# Mutating a minibinder against proteasome assembly chaperone 3

The target is proteasome assembly chaperone 3 from Mucoromycotina: MTSNNEKFPVTNKQAARIVQGLHTEVLVSGFKDKIFVVVTQYGRIGSLINTTFDIPPNLARSPSTVPTTSKFLMNSAATELSDLYLLYAASVSRAIATSNPRESRPVVLGIALKDTGDIQKRKELYENIMEMIRDTIA

The starting binder is: MIRYNVDGYNFNFEAENEEELYEKAKELADLLERILKRYGGFISEEEYQVHLEYKEAAKKVIKELEEKQ

Here is the predicted structure of the unmutated complex.
Amino acid sequence: MTSNNEKFPVTNKQAARIVQGLHTEVLVSGFKDKIFVVVTQYGRIGSLINTTFDIPPNLARSPSTVPTTSKFLMNSAATELSDLYLLYAASVSRAIATSNPRESRPVVLGIALKDTGDIQKRKELYENIMEMIRDTIA
Amino acid sequence: MIRYNVDGYNFNFEAENEEELYEKAKELADLLERILKRYGGFISEEEYQVHLEYKEAAKKVIKELEEKQ
Repeated sequence: MTSNNEKFPVTNKQAARIVQGLHTEVLVSGFKDKIFVVVTQYGRIGSLINTTFDIPPNLARSPSTVPTTSKFLMNSAATELSDLYLLYAASVSRAIATSNPRESRPVVLGIALKDTGDIQKRKELYENIMEMIRDTIA
Repeated sequence: MIRYNVDGYNFNFEAENEEELYEKAKELADLLERILKRYGGFISEEEYQVHLEYKEAAKKVIKELEEKQ
């Protein structure tokens, strides 16, 4: 039994799945001042992206469309992969807003994916990860 | 930090003046254009439309700043 999550004043939810032959983990941790999400295929955090809601999600046309601003905090890649990671950050944040339209905390995403460069594999992985995220926060 | 509202969207820029705002708006428009071209097929039609609206709003900021010159 891990004790580390029990020592934080947080809610913790997690899931794991094999995606494309790789152990894929999602962790969603709520803190007082932020929500921390980890999406990893390496067992480590990888890149860190902060996303803020530009307006309260319950004031958007729908929470799933709330405007957001995403910015790398560490380990950005100046490539098409970094654009994909920014898309993940926005999508994860909107999934959280859909689950709780009164959510106002920024969402910090740690993301580390094994990338093959193949667009169809990237899409399949994205769909699996977002399904995992939606299931985990539900 | 400068907030700039276009068509109901608030843009949250780390800019101290209009020159920096212009560059940040261009960076945002370029980012959203790349995301839509490369990964637009990953997301729902609703999410796609949101990104498109943000891109167009950023372009309006760019146009407004260019017209002041």

All structures and changes in binding described here come from prediction, not measurement.

## Helix 1 and the adjoining loop

Binder Tyr39, in helix 1, lies against target Asp83, Leu84, Leu87 and Ile119 and hydrogen-bonds to Arg122 and the Glu80 backbone. Does Tyr39→Leu improve predicted binding over the starting design, our first incumbent?

No, it declines sharply, and no reliable pose emerges. Leucine probably cannot fill the ring's space, and it lacks a hydroxyl for hydrogen bonding.

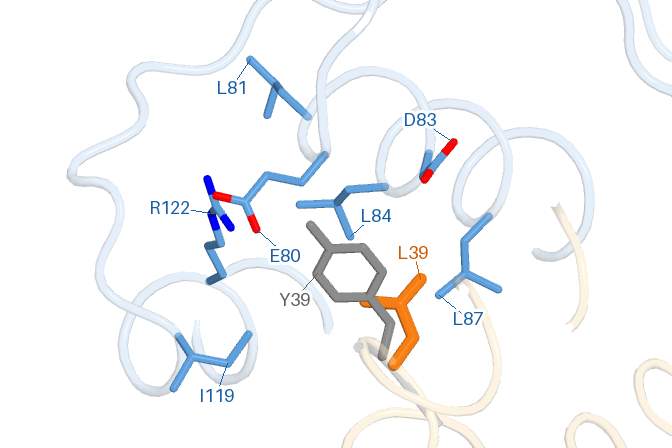
Tyr39→Leu overlaid on the earlier pose, with the old side chain gray, the new one orange, and target residues including Glu80 and Arg122 blue. These views use one predicted model apiece and draw its polar contacts as dashes; a bond that most other predictions lack is treated as absent in the text.

Binder Ile43, in the loop after helix 1, touches target Leu87 and Tyr126. Does Ile43→Asn strengthen or weaken the modelled complex?

It weakens it greatly, leaving the binder's placement uncertain. A polar amide likely suits this hydrophobic patch poorly.

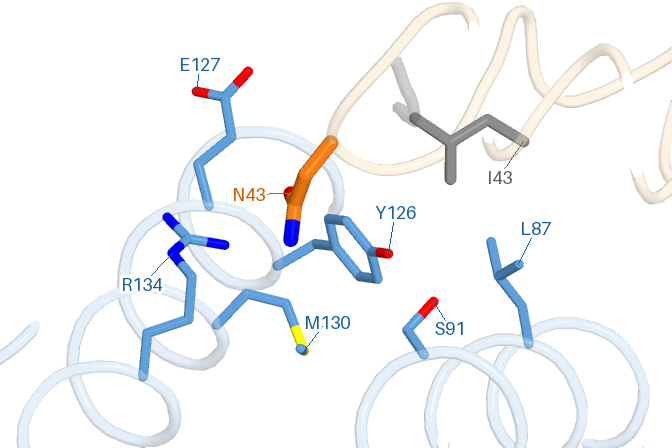
Ile43→Asn on the earlier pose, near target Leu87 and Tyr126.

Binder Phe42 ends helix 1, nestled among target Leu84, Ile119, Arg122, Lys123 and Tyr126. Does Phe42→Glu weaken or strengthen the predicted association?

It weakens it severely, with no dependable pose. Despite the positive charges nearby, this pocket seems to need a large nonpolar group.

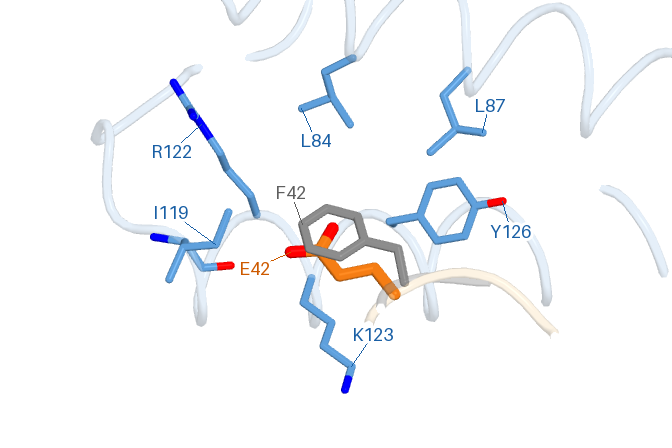
Phe42→Glu on the earlier pose, among target Leu84, Ile119 and Tyr126.

The binder's Gly41 backbone hydrogen-bonds to target Lys123, Phe42 fills its pocket, and His51 in helix 2 grazes target Leu87 and Arg94. Do Gly41→Asp, Phe42→Arg and His51→Tyr together improve on the incumbent?

No, predicted binding falls steeply, and the binder cannot be placed with confidence. Losing the Phe42 ring is a plausible cause, but this step does not isolate it.

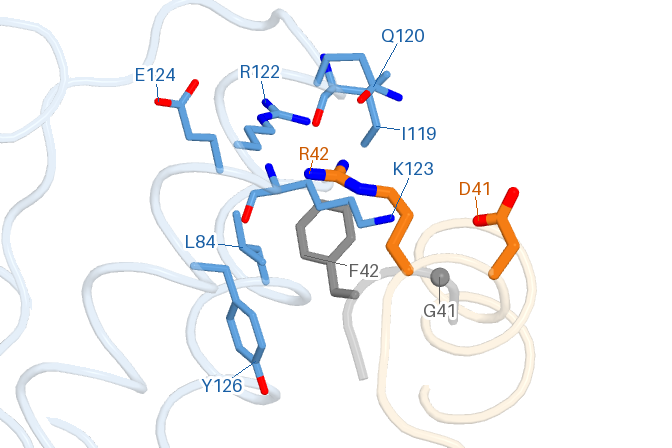
Phe42→Arg and Gly41→Asp on the earlier pose, near target Arg122 and Lys123.

Binder Tyr9, in a loop, touches target Pro67, and binder Glu14, in strand 2, forms a salt bridge with target Lys71. Does combining Tyr9→Ile and Glu14→Tyr with Tyr39→Leu, beside target Leu84, strengthen or weaken the modelled complex?

It weakens it greatly, again without a trustworthy pose. Tyr39→Leu did as much alone, so we learn only that its companions do not rescue it.

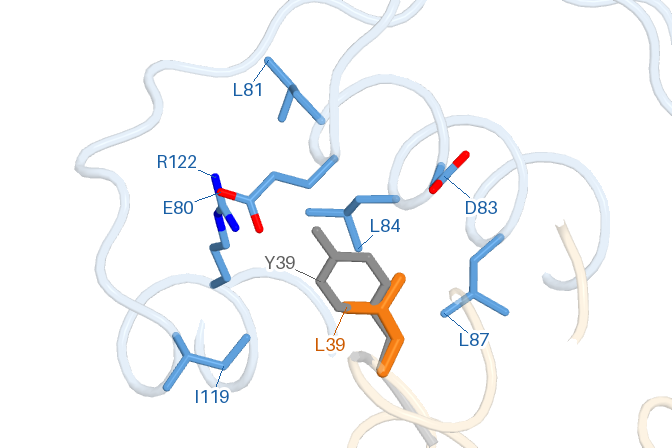
Tyr39→Leu from the triple variant on the earlier pose, near target Asp83, Leu84 and Leu87.

Binder Arg38, in helix 1, rests against target Glu80 and pairs with Asp83. Does Arg38→Val weaken or strengthen the predicted association?

It weakens it. The binder adopts a different pose, with Val38 against target Pro9. Arginine's positive charge may help orient the helix on the acidic patch. The starting design remains the incumbent.

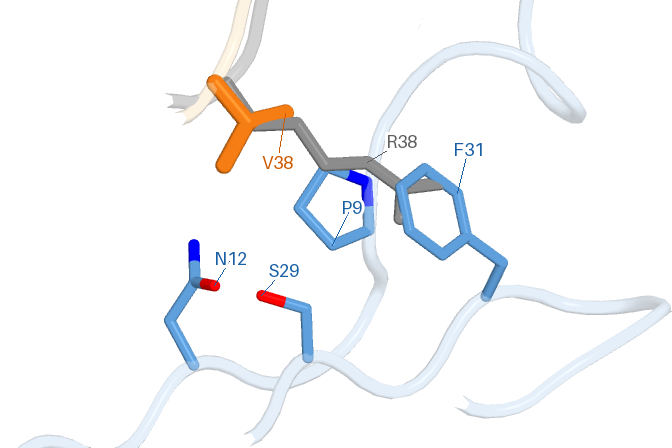
Arg38→Val with the old binder overlaid on the new pose, near target Pro9 and Phe31.

## Along the two helices

Binder Leu28, in helix 1, has no lasting contact with the target. Does Leu28→Gln improve on the incumbent?

Yes, predicted binding improves, and the mutation is carried forward. Gln28 makes no steady contact either, while binder Glu14 loses its bridge to target Lys71 and binder Tyr54 leaves target Pro67. These contacts do not explain the gain.

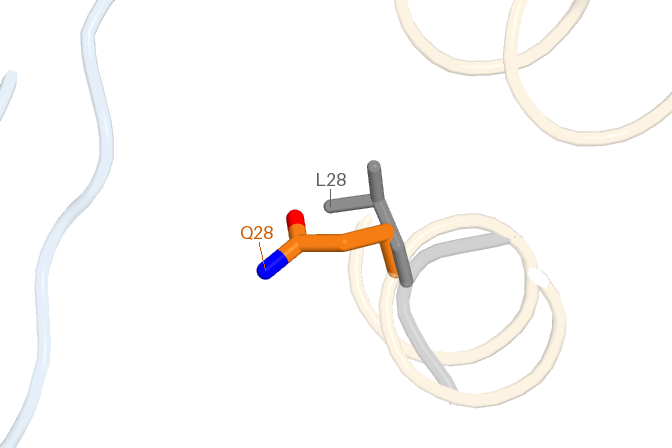
Leu28→Gln, with no target residue close enough to draw.

Binder Tyr54, in helix 2, now hydrogen-bonds to target Asp54. Does Tyr54→Gln strengthen or weaken the modelled complex?

It strengthens it, giving a new incumbent. Gln54 hydrogen-bonds to the backbone of target Thr68, and binder Ile35 and Val50 gain contacts with target Asp83 and Arg94, respectively. The slimmer, flexible amide may let the helices settle more closely.

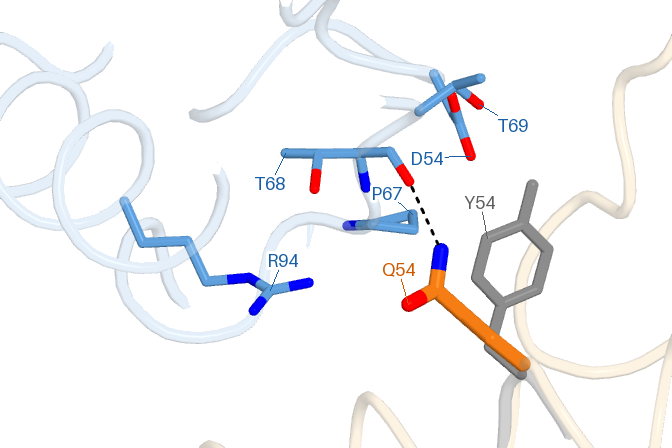
Tyr54→Gln near target Asp54, Pro67 and Thr68.

## The target's hydrophobic patch and Pro67 loop

Binder Ile43 still touches target Leu87 and Tyr126. Does Ile43→Val weaken or strengthen the predicted association?

It does neither, so isoleucine stays. Valine keeps both contacts, and binder Gln54 gains a hydrogen bond to target Arg94. Set beside asparagine, this suggests that nonpolar character matters more here than exact size.

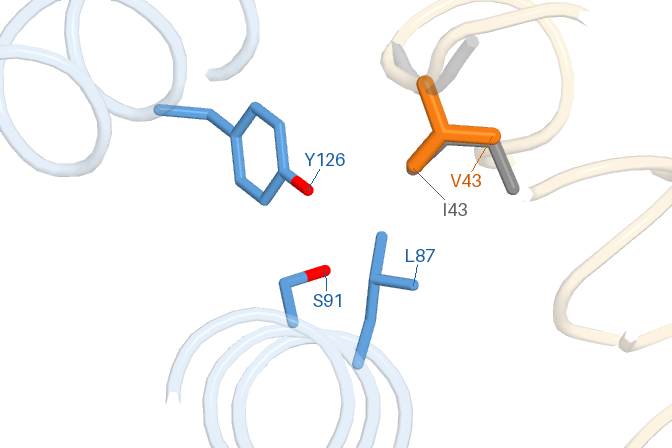
Ile43→Val beside target Leu87 and Tyr126.

Binder Phe42 sits among target Leu84, Ile119, Arg122, Lys123 and Tyr126. Does Phe42→Trp improve on the incumbent?

No, predicted binding is on a par, and phenylalanine is retained. Tryptophan touches the same residues, but binder Tyr39 loses its contacts with target Glu80 and Ile119, and binder Ile35 leaves target Asp83. The pocket apparently accepts a larger ring with some adjustment nearby.

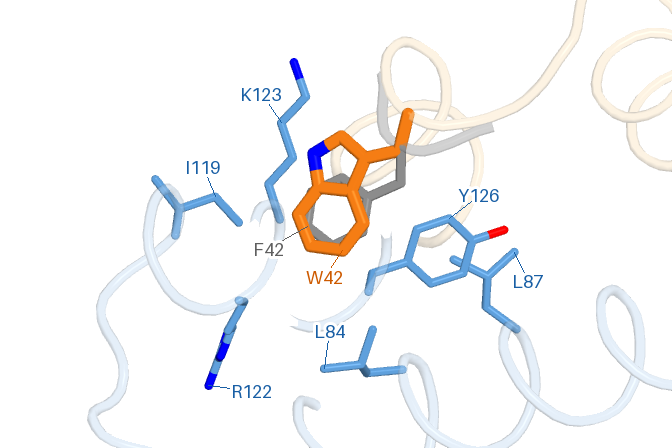
Phe42→Trp among target Leu84, Ile119 and Tyr126.

Binder Tyr9 leans on target Pro67. Does Tyr9→Phe strengthen or weaken the modelled complex?

It does neither, and the incumbent stands. Phe9 only brushes target Arg61, suggesting that neither the hydroxyl nor this proline contact contributes much.

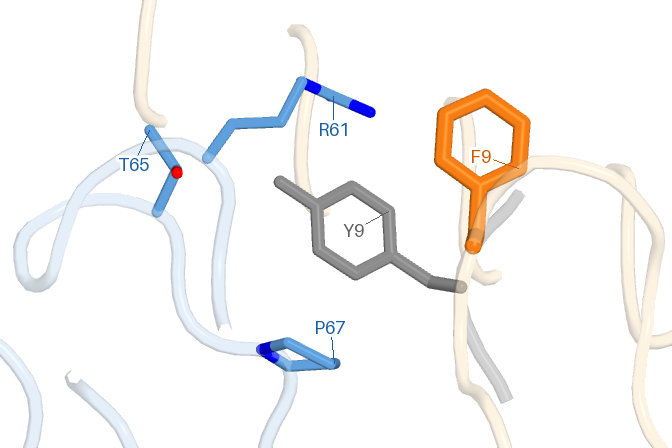
Tyr9→Phe near target Arg61 and Pro67.

Binder Arg38 pairs with target Asp83, while binder Tyr39 and Phe42 both touch target Leu84, Ile119 and Arg122. Do Arg38→Met, Tyr39→Arg and Phe42→Ile together weaken or strengthen the predicted association?

They weaken it drastically, and no convincing pose remains. Removing a salt bridge and both rings probably dismantles the core, though no single mutation can be blamed.

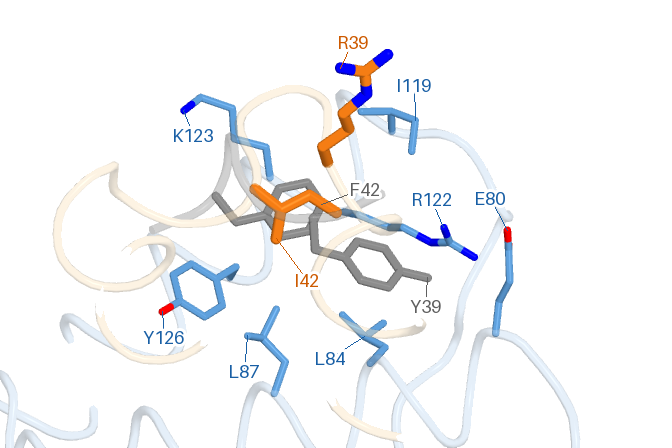
Phe42→Ile and Tyr39→Arg near target Leu84, Ile119 and Arg122.

Binder Phe42 spans its pocket from target Leu84 and Ile119 to Tyr126. Does Phe42→Met improve on the incumbent?

No, predicted binding declines. Methionine keeps target Arg122, Lys123 and Tyr126 but loses Leu84 and Ile119. The hydrogen bonds from binder Tyr39 to target Arg122 and binder Gly41 to target Lys123 also disappear. New contacts elsewhere, including a hydrogen bond from binder Glu47 to target Tyr126, do not compensate. Hydrophobicity alone seems insufficient without a broad ring to fill the pocket.

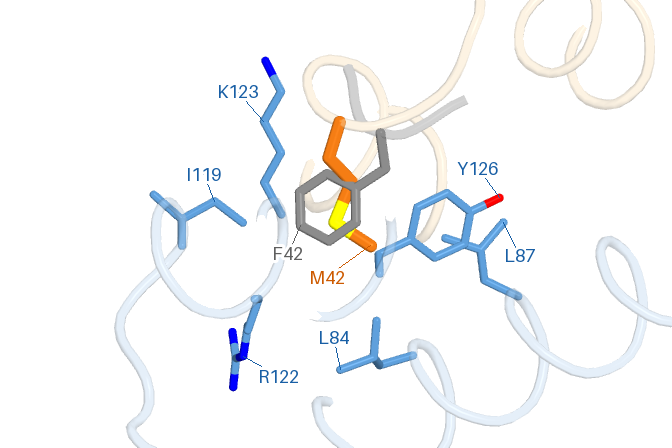
Phe42→Met among target Leu84, Ile119, Lys123 and Tyr126.

## Around target Asp83 and Lys123

Binder Met1 has no steady target contact, Ile35 in helix 1 touches target Asp83, and the binder's Gly41 backbone hydrogen-bonds to target Lys123. Do Met1→His, Ile35→Gln and Gly41→Asp together strengthen or weaken the modelled complex?

They strengthen it, and all three enter the incumbent. His1 stays uninvolved, Gln35 lies against target Asp83 and Leu87 and hydrogen-bonds to the Asp83 backbone, and Asp41 forms a salt bridge with target Lys123. In helix 2, Glu47 gains a bridge to target Arg94, while binder Val50 and His51 lose packing against target Arg94 and Leu87, respectively.

Added polar pairing around the hydrophobic core may explain the gain, but the credit cannot be divided. Gly41→Asp is at least tolerated here, which adds to the suspicion of Phe42→Arg in the earlier combination.

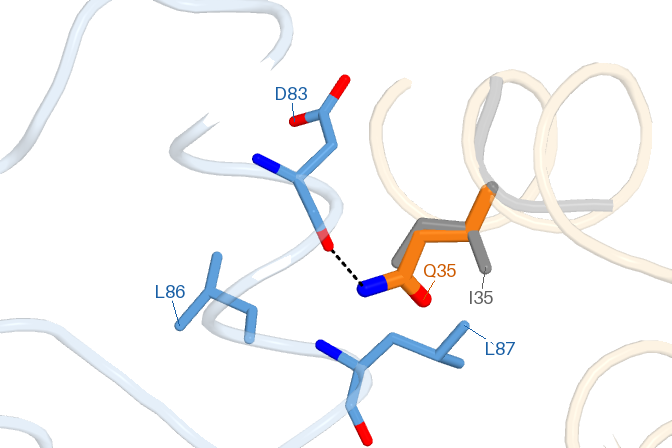
Ile35→Gln beside target Asp83, Leu86 and Leu87.

Binder Gln35 now touches target Leu87 and bonds to the Asp83 backbone. Does Gln35→His weaken or strengthen the predicted association?

It weakens it, so glutamine stays. Histidine keeps those contacts and adds target Leu86, yet binder Glu46, Glu47 and Val50 lose packing against target Thr65, Arg94 and Pro67, respectively. The rigid ring may fit locally at the expense of helix 2.

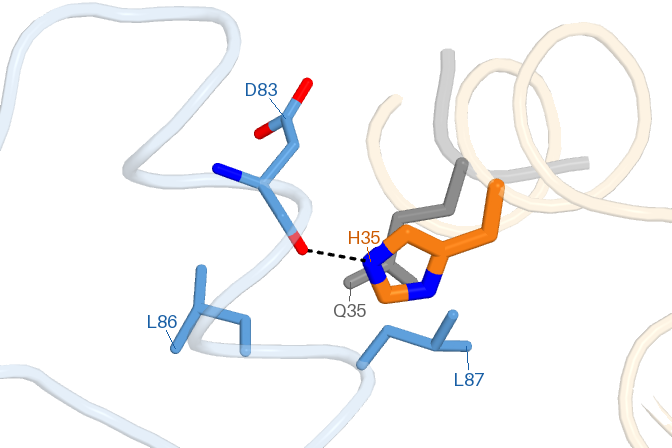
Gln35→His beside target Asp83, Leu86 and Leu87.

## Strand 2 and helix 2

Binder Asn10, in strand 2, only skims target Pro67. Does Asn10→Leu improve on the incumbent?

No, predicted binding is about level, and the mutation is dropped. Leucine does settle against Pro67, but perhaps too near the edge of the interface to matter.

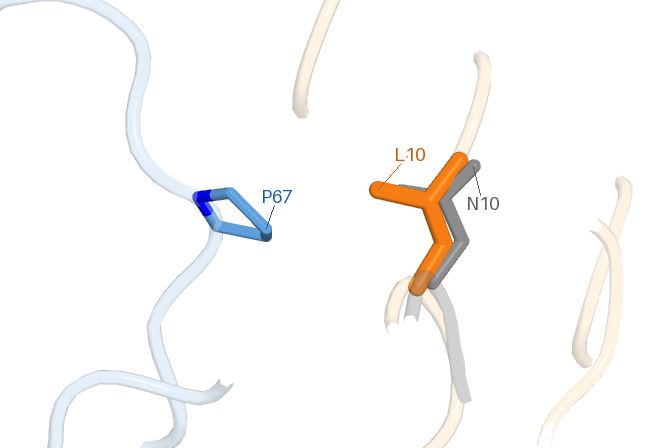
Asn10→Leu beside target Pro67.

Binder Ala58, in helix 2, makes no persistent contact with the target. Does Ala58→Ser strengthen or weaken the modelled complex?

It does neither, and alanine remains. Serine finds no steady partner on the target either, which probably explains the indifference.

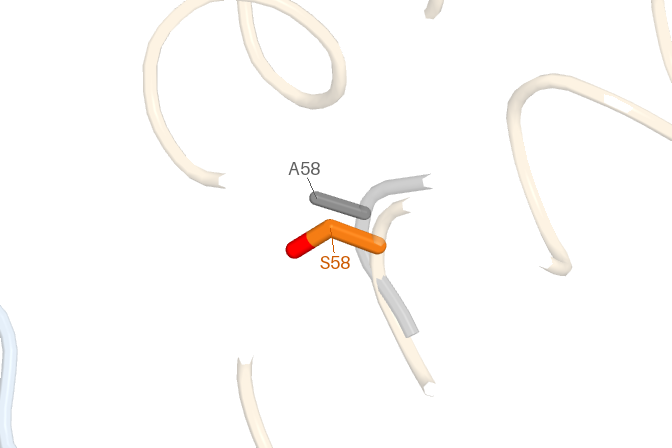
Ala58→Ser, with no target residue near enough to show.

Binder Asn12, in strand 2, makes glancing contact with target Asp54. Does Asn12→Lys weaken or strengthen the predicted association?

It does neither, leaving the incumbent in place. Lysine rests against target Asp54 without forming a salt bridge, so merely bringing opposite charges near each other appears to add little here.

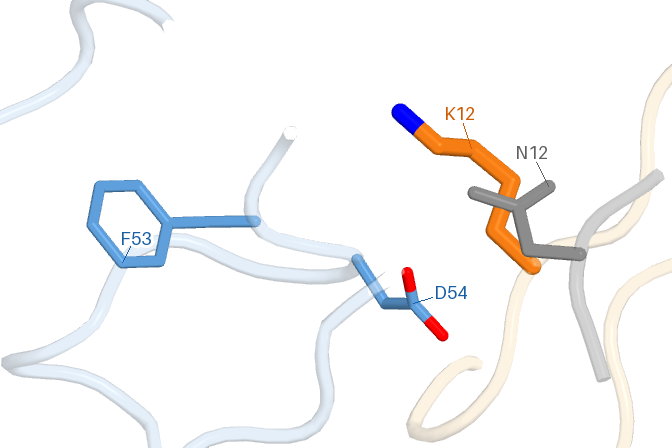
Asn12→Lys near target Phe53 and Asp54.

## The whole interface

The best design carries Met1→His, Leu28→Gln, Ile35→Gln, Gly41→Asp and Tyr54→Gln. It is predicted to bind far better than the starting design, with a confidently modelled interface.

Its sequence is: HIRYNVDGYNFNFEAENEEELYEKAKEQADLLERQLKRYGDFISEEEYQVHLEQKEAAKKVIKELEEKQ

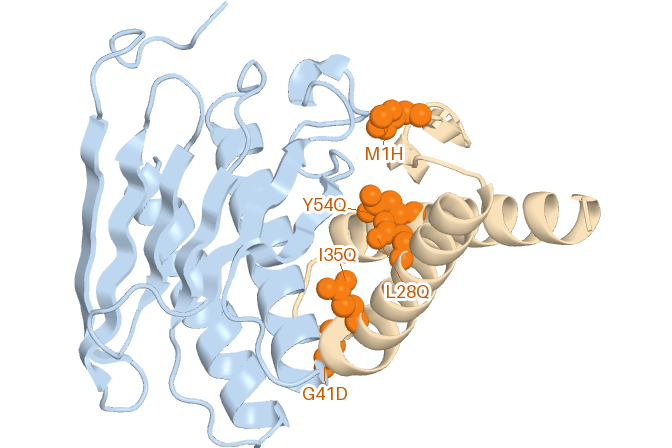
The final complex, with the target pale blue, the binder pale orange and the side chains that differ from the start as orange spheres.

The predictions favor a core of binder residues 39, 42 and 43 against target Leu84, Leu87, Ile119 and Tyr126. Position 39 suits tyrosine, which both packs and hydrogen-bonds. Position 42 calls for an aromatic ring, either phenylalanine or tryptophan, and position 43 for a branched nonpolar side chain, either isoleucine or valine.

Around that core, they favor polar partners. Binder Arg34 and Arg38 face target Asp83 and Glu80, binder Asp41 and Glu47 pair with target Lys123 and Arg94, and binder Gln35 and Gln54 reach the target's backbone. Gln35 and Asp41 arrived together, so their separate shares in that gain are unknown, and Gln28 is favored for reasons the contacts do not reveal.

The single mutations tried at binder positions 9, 10, 12 and 58 make little predicted difference. What the predictions advise against is valine at 38, leucine at 39, glutamate or methionine at 42, asparagine at 43, and histidine in place of glutamine at 35.